The target is the small ribosomal subunit protein uS7 domain-containing protein from Cryptococcus gattii CA1280, possibly just one domain of it.

Target sequence: METHPAATTAPPPPPPDPTLDLLTNCLMKHGKKSDAQKMVHNILSLLQESTHLPPQPLLRQSILLASPSIKILSMRKSAKTILTPRALNERQRTRQGIAWILKAAEKGRKGGVPRDQRIAKEVLAVLEGQSEVFKWLEDVHKVGYLNRSNMNVR

Starting binder: SEEARDAEEGVVLWTMMKLTQVMIRKASPSQKRELLEIARELVREGREYVREMKKKAGRSETYRNLYESVRRPLRELERMKRELEAQ

A model of the two together, with the target as the first chain:
Amino acid sequence: METHPAATTAPPPPPPDPTLDLLTNCLMKHGKKSDAQKMVHNILSLLQESTHLPPQPLLRQSILLASPSIKILSMRKSAKTILTPRALNERQRTRQGIAWILKAAEKGRKGGVPRDQRIAKEVLAVLEGQSEVFKWLEDVHKVGYLNRSNMNVR
Amino acid sequence: SEEARDAEEGVVLWTMMKLTQVMIRKASPSQKRELLEIARELVREGREYVREMKKKAGRSETYRNLYESVRRPLRELERMKRELEAQ
Repeated sequence: METHPAATTAPPPPPPDPTLDLLTNCLMKHGKKSDAQKMVHNILSLLQESTHLPPQPLLRQSILLASPSIKILSMRKSAKTILTPRALNERQRTRQGIAWILKAAEKGRKGGVPRDQRIAKEVLAVLEGQSEVFKWLEDVHKVGYLNRSNMNVR
Repeated sequence: SEEARDAEEGVVLWTMMKLTQVMIRKASPSQKRELLEIARELVREGREYVREMKKKAGRSETYRNLYESVRRPLRELERMKRELEAQ
């Protein structure tokens, strides 16, 4: 009676993760937290199946990349800038990154694609440099660059 | 935990390699020297990471997956780095 097939029948509870909590809150509609939590779990499962990488860090990295940051100004030309995007991970920026991923994921809504699948696809697109979110980030960075003159990583 | 820290590092490296590949494919000739420097650093860091994950691959499915999943973009970035060096 002692053997529990934990890997197949009962997914372990996710560790406390402020980013997952924030995503859950952003996905919640009409106060239905359990539906949003199920959607987050499905997104994580899809990420793991697609990459064979741990999905929580993948999701956090994707949201970080989608988050606007003044220090990424000027083309992200430096390896330091690209290699350290998470150094500027703040709550307001995380919320904006989530909002932009969710906005970009709406493009498949008319095709009847379930929301969790659309979000997982967009998370991966961000990680692979192919999301419309980068266009929005570039627009924000151009405005910041023009107002800050000569912003340079070094 | 050690495994969680290694997973985080692996995801960061995987992502940086993927993004650098995109940047190289879109680069103008004037951007290629700087991108080559970025690629060299990432290849060096990636090789070290993949070597360590290979040693740990027997410990868990997570370590095996980190090894397998990160070495793929590393191989592609190594190829792209050599192409840039030949230009």

Nothing here was measured: every structure and every effect on binding is a computed prediction.

## Candidate 1: position 19

The binder's L19, in its first helix, rests against the target's L65. Suppose we change L to V at position 19. What happens to binding?

Prediction: It probably weakens, so we keep the starting binder as the working design. The binder shifts, with V19 meeting the target's M75 and M16 meeting its R76. Valine may be too short to preserve the original fit.

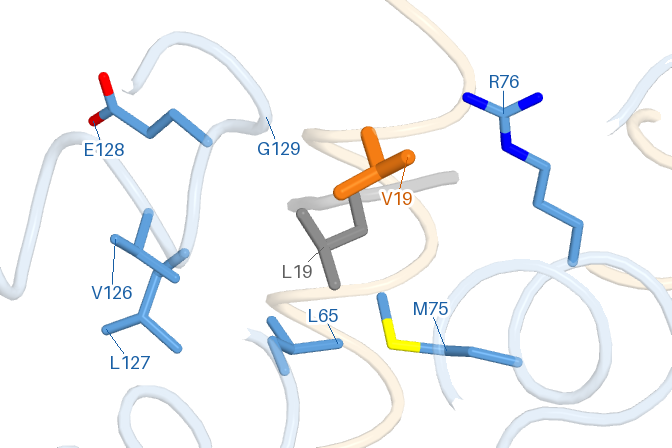
L to V at position 19 near the target's L65, M75 and R76, with the old side chain gray, the new one orange and target residues blue. Each close-up shows one of several predicted models, with close polar atoms joined by dashes; the text follows the consensus of the predictions, so the two can differ.

## Candidate 2: position 45

E45, in the binder's second helix, has no lasting contact with the target. Does E to N at position 45 give tighter binding than the working design?

Prediction: No, it is about as tight, and we leave it out. The binder moves, but N45 finds no stable partner either.

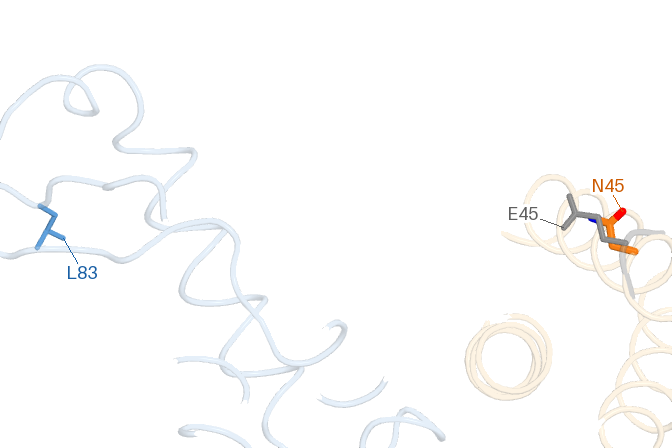
E to N at position 45, with the target's L83.

## Candidate 3: position 19

Back to the binder's L19, which leans on the target's L65. Is L to Q at position 19 neutral for binding?

Prediction: No, it is beneficial, and this becomes the working design. The binder repositions, and Q19 hydrogen-bonds to the target backbone at V126 and L127. These residues end a helix, where backbone carbonyls often lack partners. Glutamine's amide can probably satisfy them, which leucine cannot do.

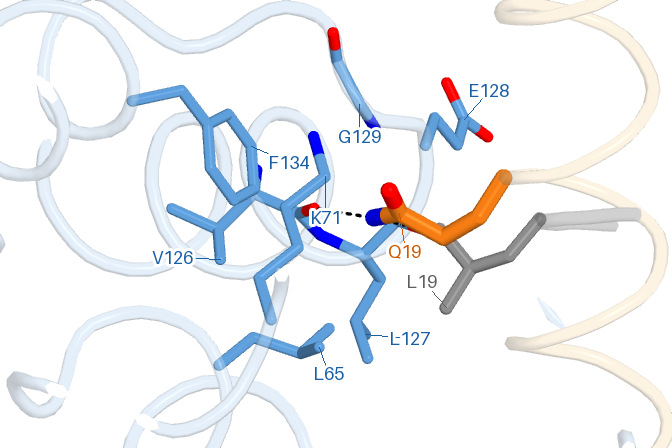
L to Q at position 19, with the target's L65, V126 and L127.

## Candidate 4: position 65

N65, in the binder's third helix, sits against the target's H52. Assume we change N to R at position 65. Is binding expected to drop?

Prediction: Yes, it drops, so N65 stays. R65 only grazes the target's Q48 and H52, and its long, charged side chain may be a poor match there. Contacts gained elsewhere do not compensate: the binder's Q19, V22 and S69 reach the target's E128, Q130 and H52 backbone, respectively.

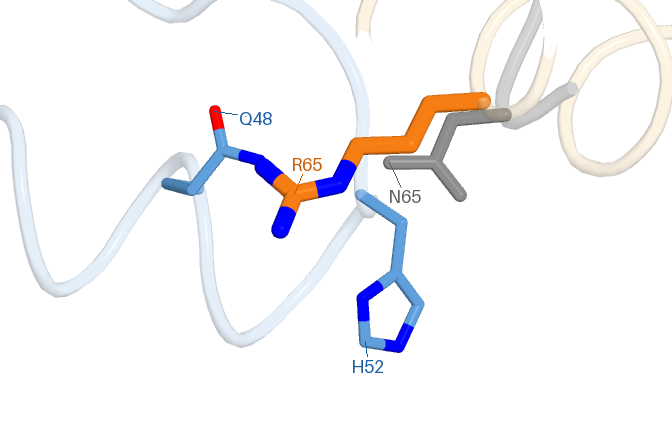
N to R at position 65, with the target's Q48 and H52.

## Candidate 5: position 11

The binder's V11, in the first helix, nestles among the target's P57, L58 and Q61. Does V to A at position 11 weaken or strengthen the grip?

Prediction: It weakens it, and we keep valine. A11 still touches P57 and L58 but loses Q61. A lone methyl group probably leaves this largely nonpolar patch underfilled.

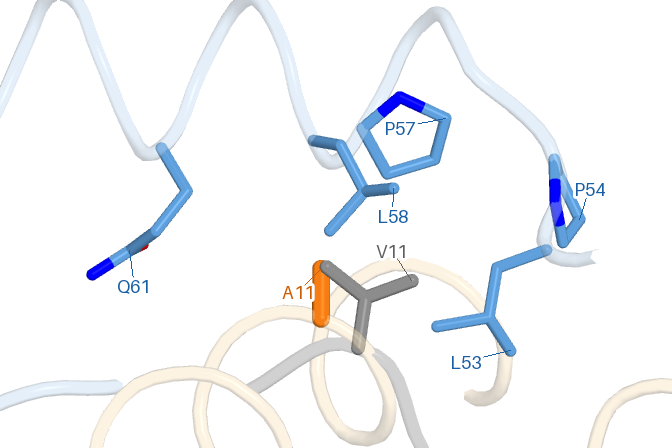
V to A at position 11, with the target's P57, L58 and Q61.

## Candidate 6: position 42

L42, in the binder's second helix, makes no consistent target contact. What would L to I at position 42 do to binding?

Prediction: Probably very little, so L42 remains. Isoleucine is similarly sized and similarly greasy, and it does not engage the target either.

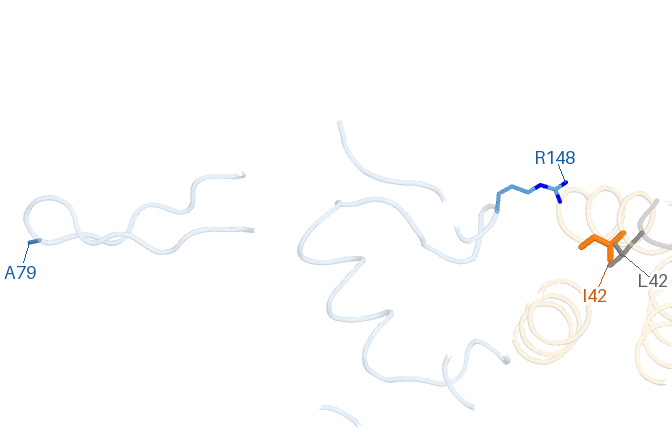
L to I at position 42, with the target's A79 and R148.

## Candidate 7: position 16

In the working design, first-helix M16 has no stable partner on the target. Does the candidate with M to K at position 16 bind more tightly?

Prediction: Yes, more tightly, and K16 joins Q19 in the working design. Lysine makes no lasting contact itself, but the binder shifts, bringing its V22 against the target's Q130 and its L66 against P54. The benefit seems indirect, and the contacts do not reveal why the shift happens.

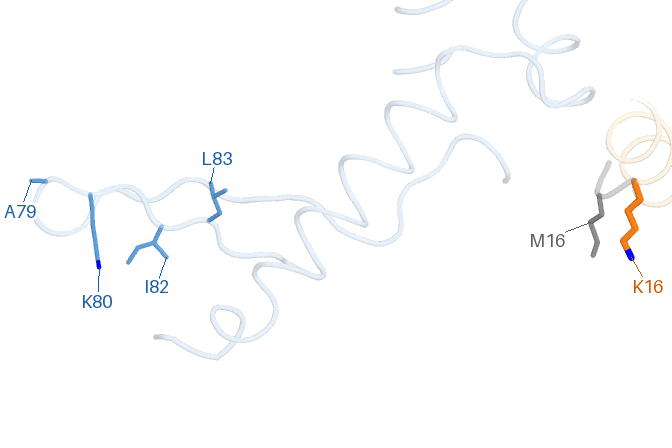
M to K at position 16, with the target's A79, K80, I82 and L83.

## Candidate 8: position 5

R5, early in the binder's first helix, stays clear of the target. Is R to K at position 5 a neutral replacement?

Prediction: Yes, neutral, and we do not adopt it. K5 keeps the positive charge and is likewise out of contact.

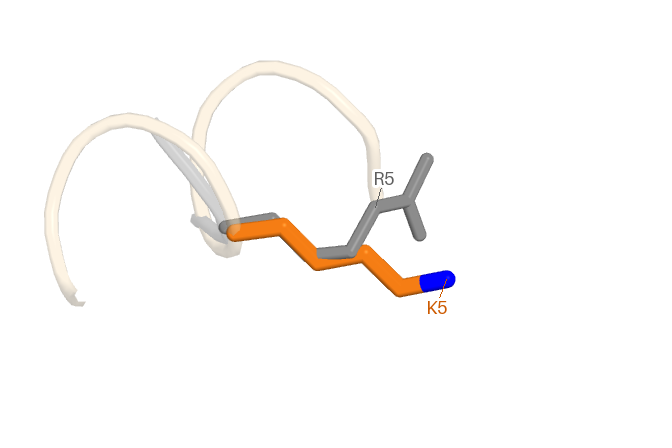
R to K at position 5, with no target residue near enough to show.

## Candidate 9: position 19

The binder's Q19 hydrogen-bonds to the target backbone at V126 and L127 and lies against L127, E128 and G129. If we change Q to Y at position 19, should binding fall?

Prediction: Yes, sharply, so glutamine stays. Y19 touches E128 and G129, but both backbone bonds disappear. The rigid ring probably cannot place its hydroxyl where glutamine puts its amide.

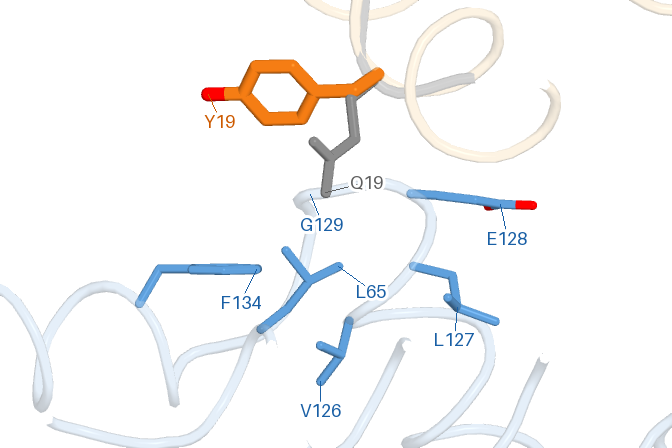
Q to Y at position 19, with the target's V126 through G129.

## Candidate 10: position 22

The binder's first-helix V22 rests on Q130, in a target loop. Would V to A at position 22 loosen or tighten the hold?

Prediction: It tightens it, and A22 enters the working design. Alanine only brushes the target's E128, G129 and Q130. The binder's V12 gains contact with the target's Q61, while Q19 loses G129 and L66 eases away from P54.

The contacts offer no clear explanation. Valine, branched close to the backbone, may sit awkwardly beside this loop, and alanine also suits a helix better.

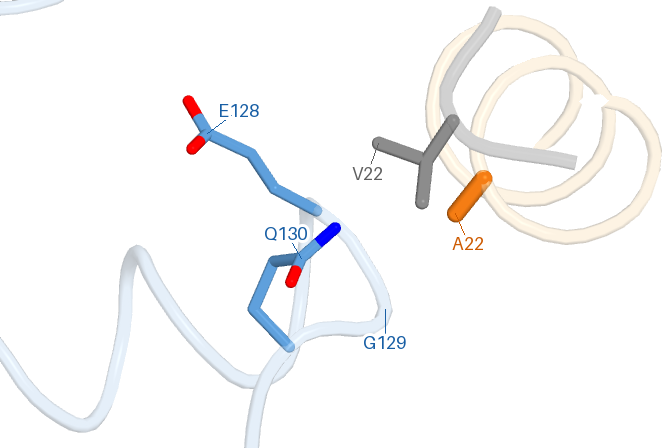
V to A at position 22, with the target's E128, G129 and Q130.

## Candidate 11: position 15

T15, in the binder's first helix, touches the target's L127. Suppose we change T to V at position 15. How does binding respond?

Prediction: It hardly changes, so T15 stays. V15 contacts both L127 and Q61, while the binder's V12 loses Q61. The two side chains have similar shapes, which may matter more here than threonine's hydroxyl.

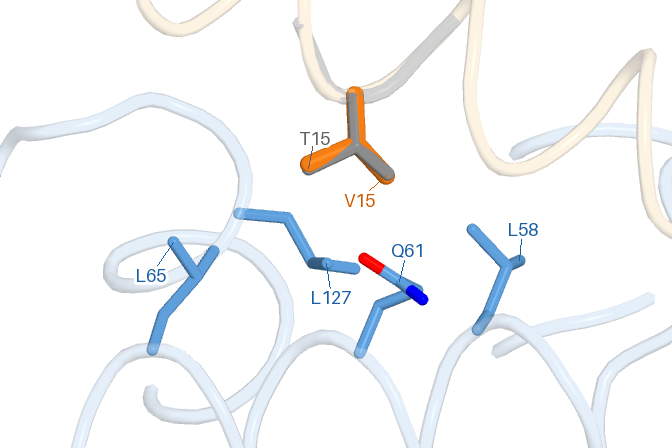
T to V at position 15, with the target's Q61 and L127.

## Candidate 12: position 66

The binder's third-helix L66 now just skims the target's L53 and P54. Does L to I at position 66 make binding tighter?

Prediction: No, it is much the same, and we keep leucine. I66 grazes only L53, and the binder's V12 loses the target's Q61. Such light contact probably contributes little with either side chain.

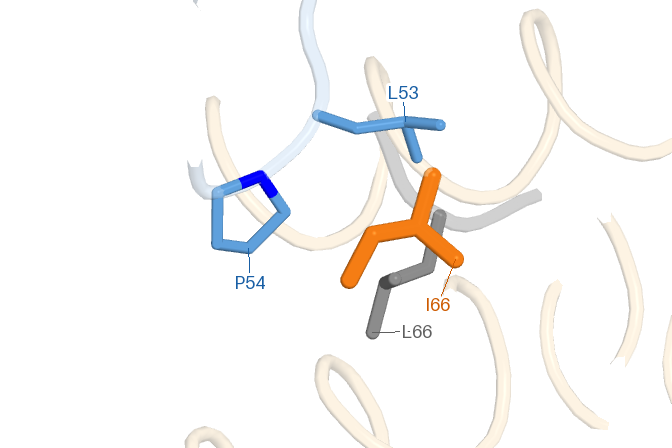
L to I at position 66, with the target's L53 and P54.

## Candidate 13: position 22

The binder's A22 lightly brushes the target's E128, G129 and Q130. Is A to S at position 22 neutral?

Prediction: Yes, and alanine remains. S22 hydrogen-bonds to Q130 and the backbone of G129. These bonds may simply replace ones the loop would make with water.

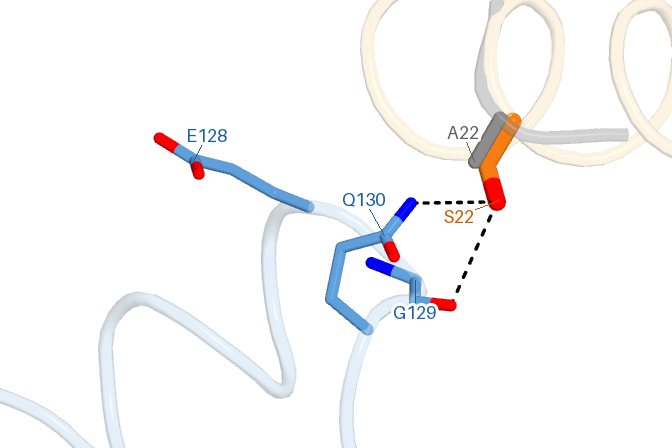
A to S at position 22, with the target's E128, G129 and Q130.

## Candidate 14: position 22

Start again from the binder's A22 and its faint contact with the target's E128 to Q130 stretch. With A to R at position 22, is binding predicted to drop?

Prediction: No, it stays level, and the working design is unchanged. R22 lies against G129 and Q130, hydrogen-bonding to Q130 and the G129 backbone. The binder's A7, E8 and T15 pick up the target's P54, P57 and Q61, respectively, while V12 loses Q61. Since arginine fits, valine's drawback was probably not size alone.

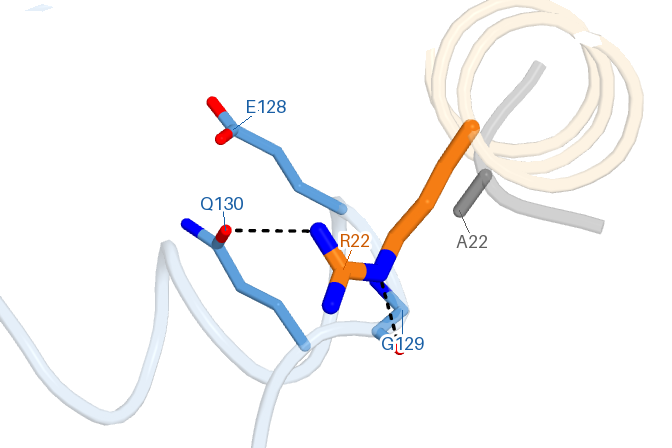
A to R at position 22, with the target's E128, G129 and Q130.

## Candidate 15: position 8

The binder's first-helix E8 forms a salt bridge with the target's R60. Does E to H at position 8 weaken or strengthen the grip?

Prediction: Neither, it is essentially unchanged, and E8 stays. H8 loses the bridge and only skims the target's Q61. Water may screen that charge pair enough to make it dispensable.

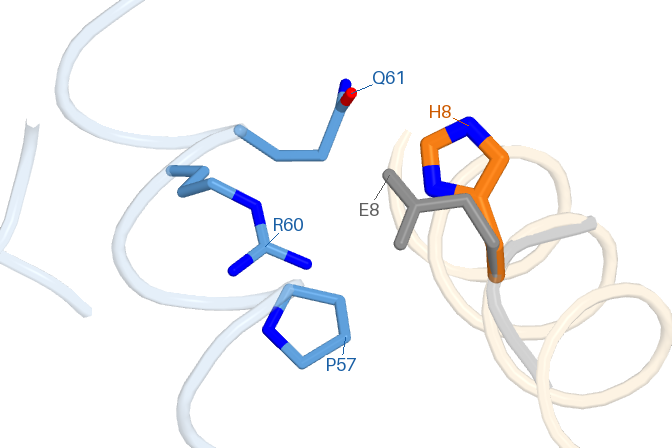
E to H at position 8, with the target's R60 and Q61.

## Candidate 16: position 66

The binder's L66 makes only glancing contact with the target's L53 and P54. What would happen with L to F at position 66?

Prediction: Probably little change in binding, so L66 remains. The ring settles against P54, while the binder's V12 loses the target's Q61. As with isoleucine, the position seems tolerant.

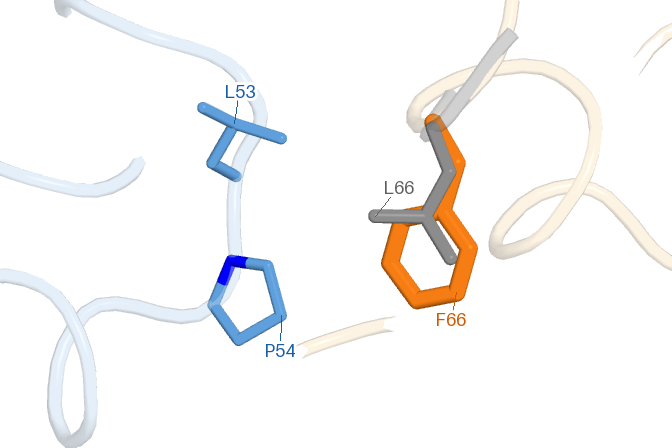
L to F at position 66, with the target's L53 and P54.

## Candidate 17: position 65

The binder's N65 now only grazes the target's H52. Does N to F at position 65 bind more tightly than the working design?

Prediction: No, about equally, and we keep asparagine. F65 rests against H52 without evident benefit. A large ring is tolerated, so arginine's trouble here may have come from charge or flexibility.

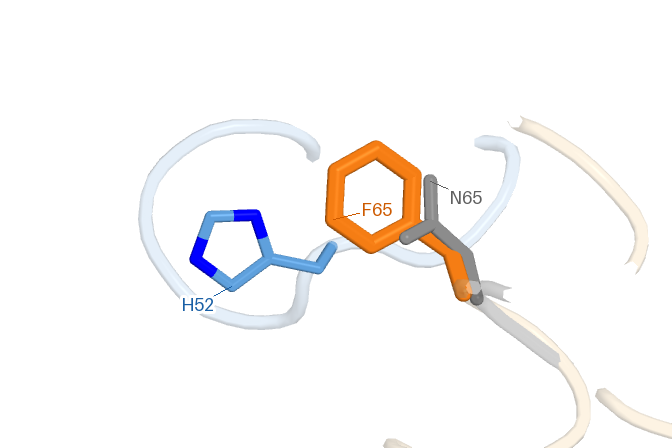
N to F at position 65, with the target's H52.

## What this target wants

The best design is candidate 10, which carries M to K at position 16, L to Q at position 19 and V to A at position 22. It is predicted to bind far better than the starting binder, with a confidently modelled interface.

Final binder: SEEARDAEEGVVLWTKMKQTQAMIRKASPSQKRELLEIARELVREGREYVREMKKKAGRSETYRNLYESVRRPLRELERMKRELEAQ

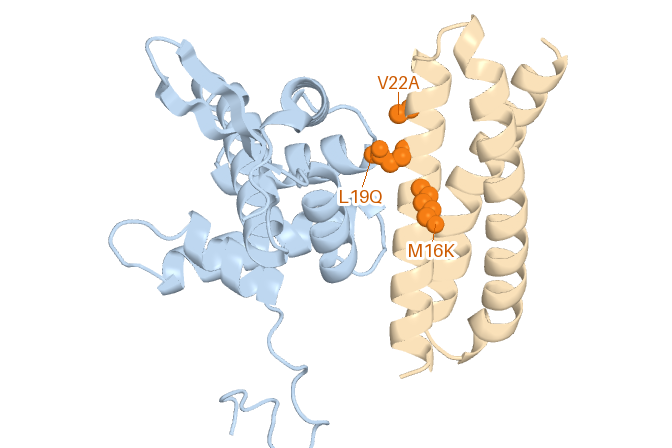
The final complex, with the target pale blue, the binder pale orange and the replaced side chains as orange spheres.

The predictions favor a first helix that combines nonpolar packing with hydrogen bonds to the target's backbone. Binder position 11 needs enough bulk to cover the target's P57, L58 and Q61, and valine does better than alanine. Position 15 accepts threonine or valine against L127. Position 19 prefers glutamine, which bonds to the V126 and L127 backbone while touching L65; avoid valine and especially tyrosine there.

Several modelled contacts were never tested by replacement. The binder's W14 spans the target's T51, L53, L58 and L127, V12 meets Q61, and K18 meets E128. K26 and S69 hydrogen-bond to the target backbone at G129 and T51, respectively.

Around this core, the predictions favor lysine over methionine at binder position 16, and alanine, serine or arginine over valine at 22. They disfavor arginine at 65. The salt bridge from position 8 looks optional, and neither extra hydrogen bonds at 22 nor aromatic rings at 65 or 66 improve predicted binding.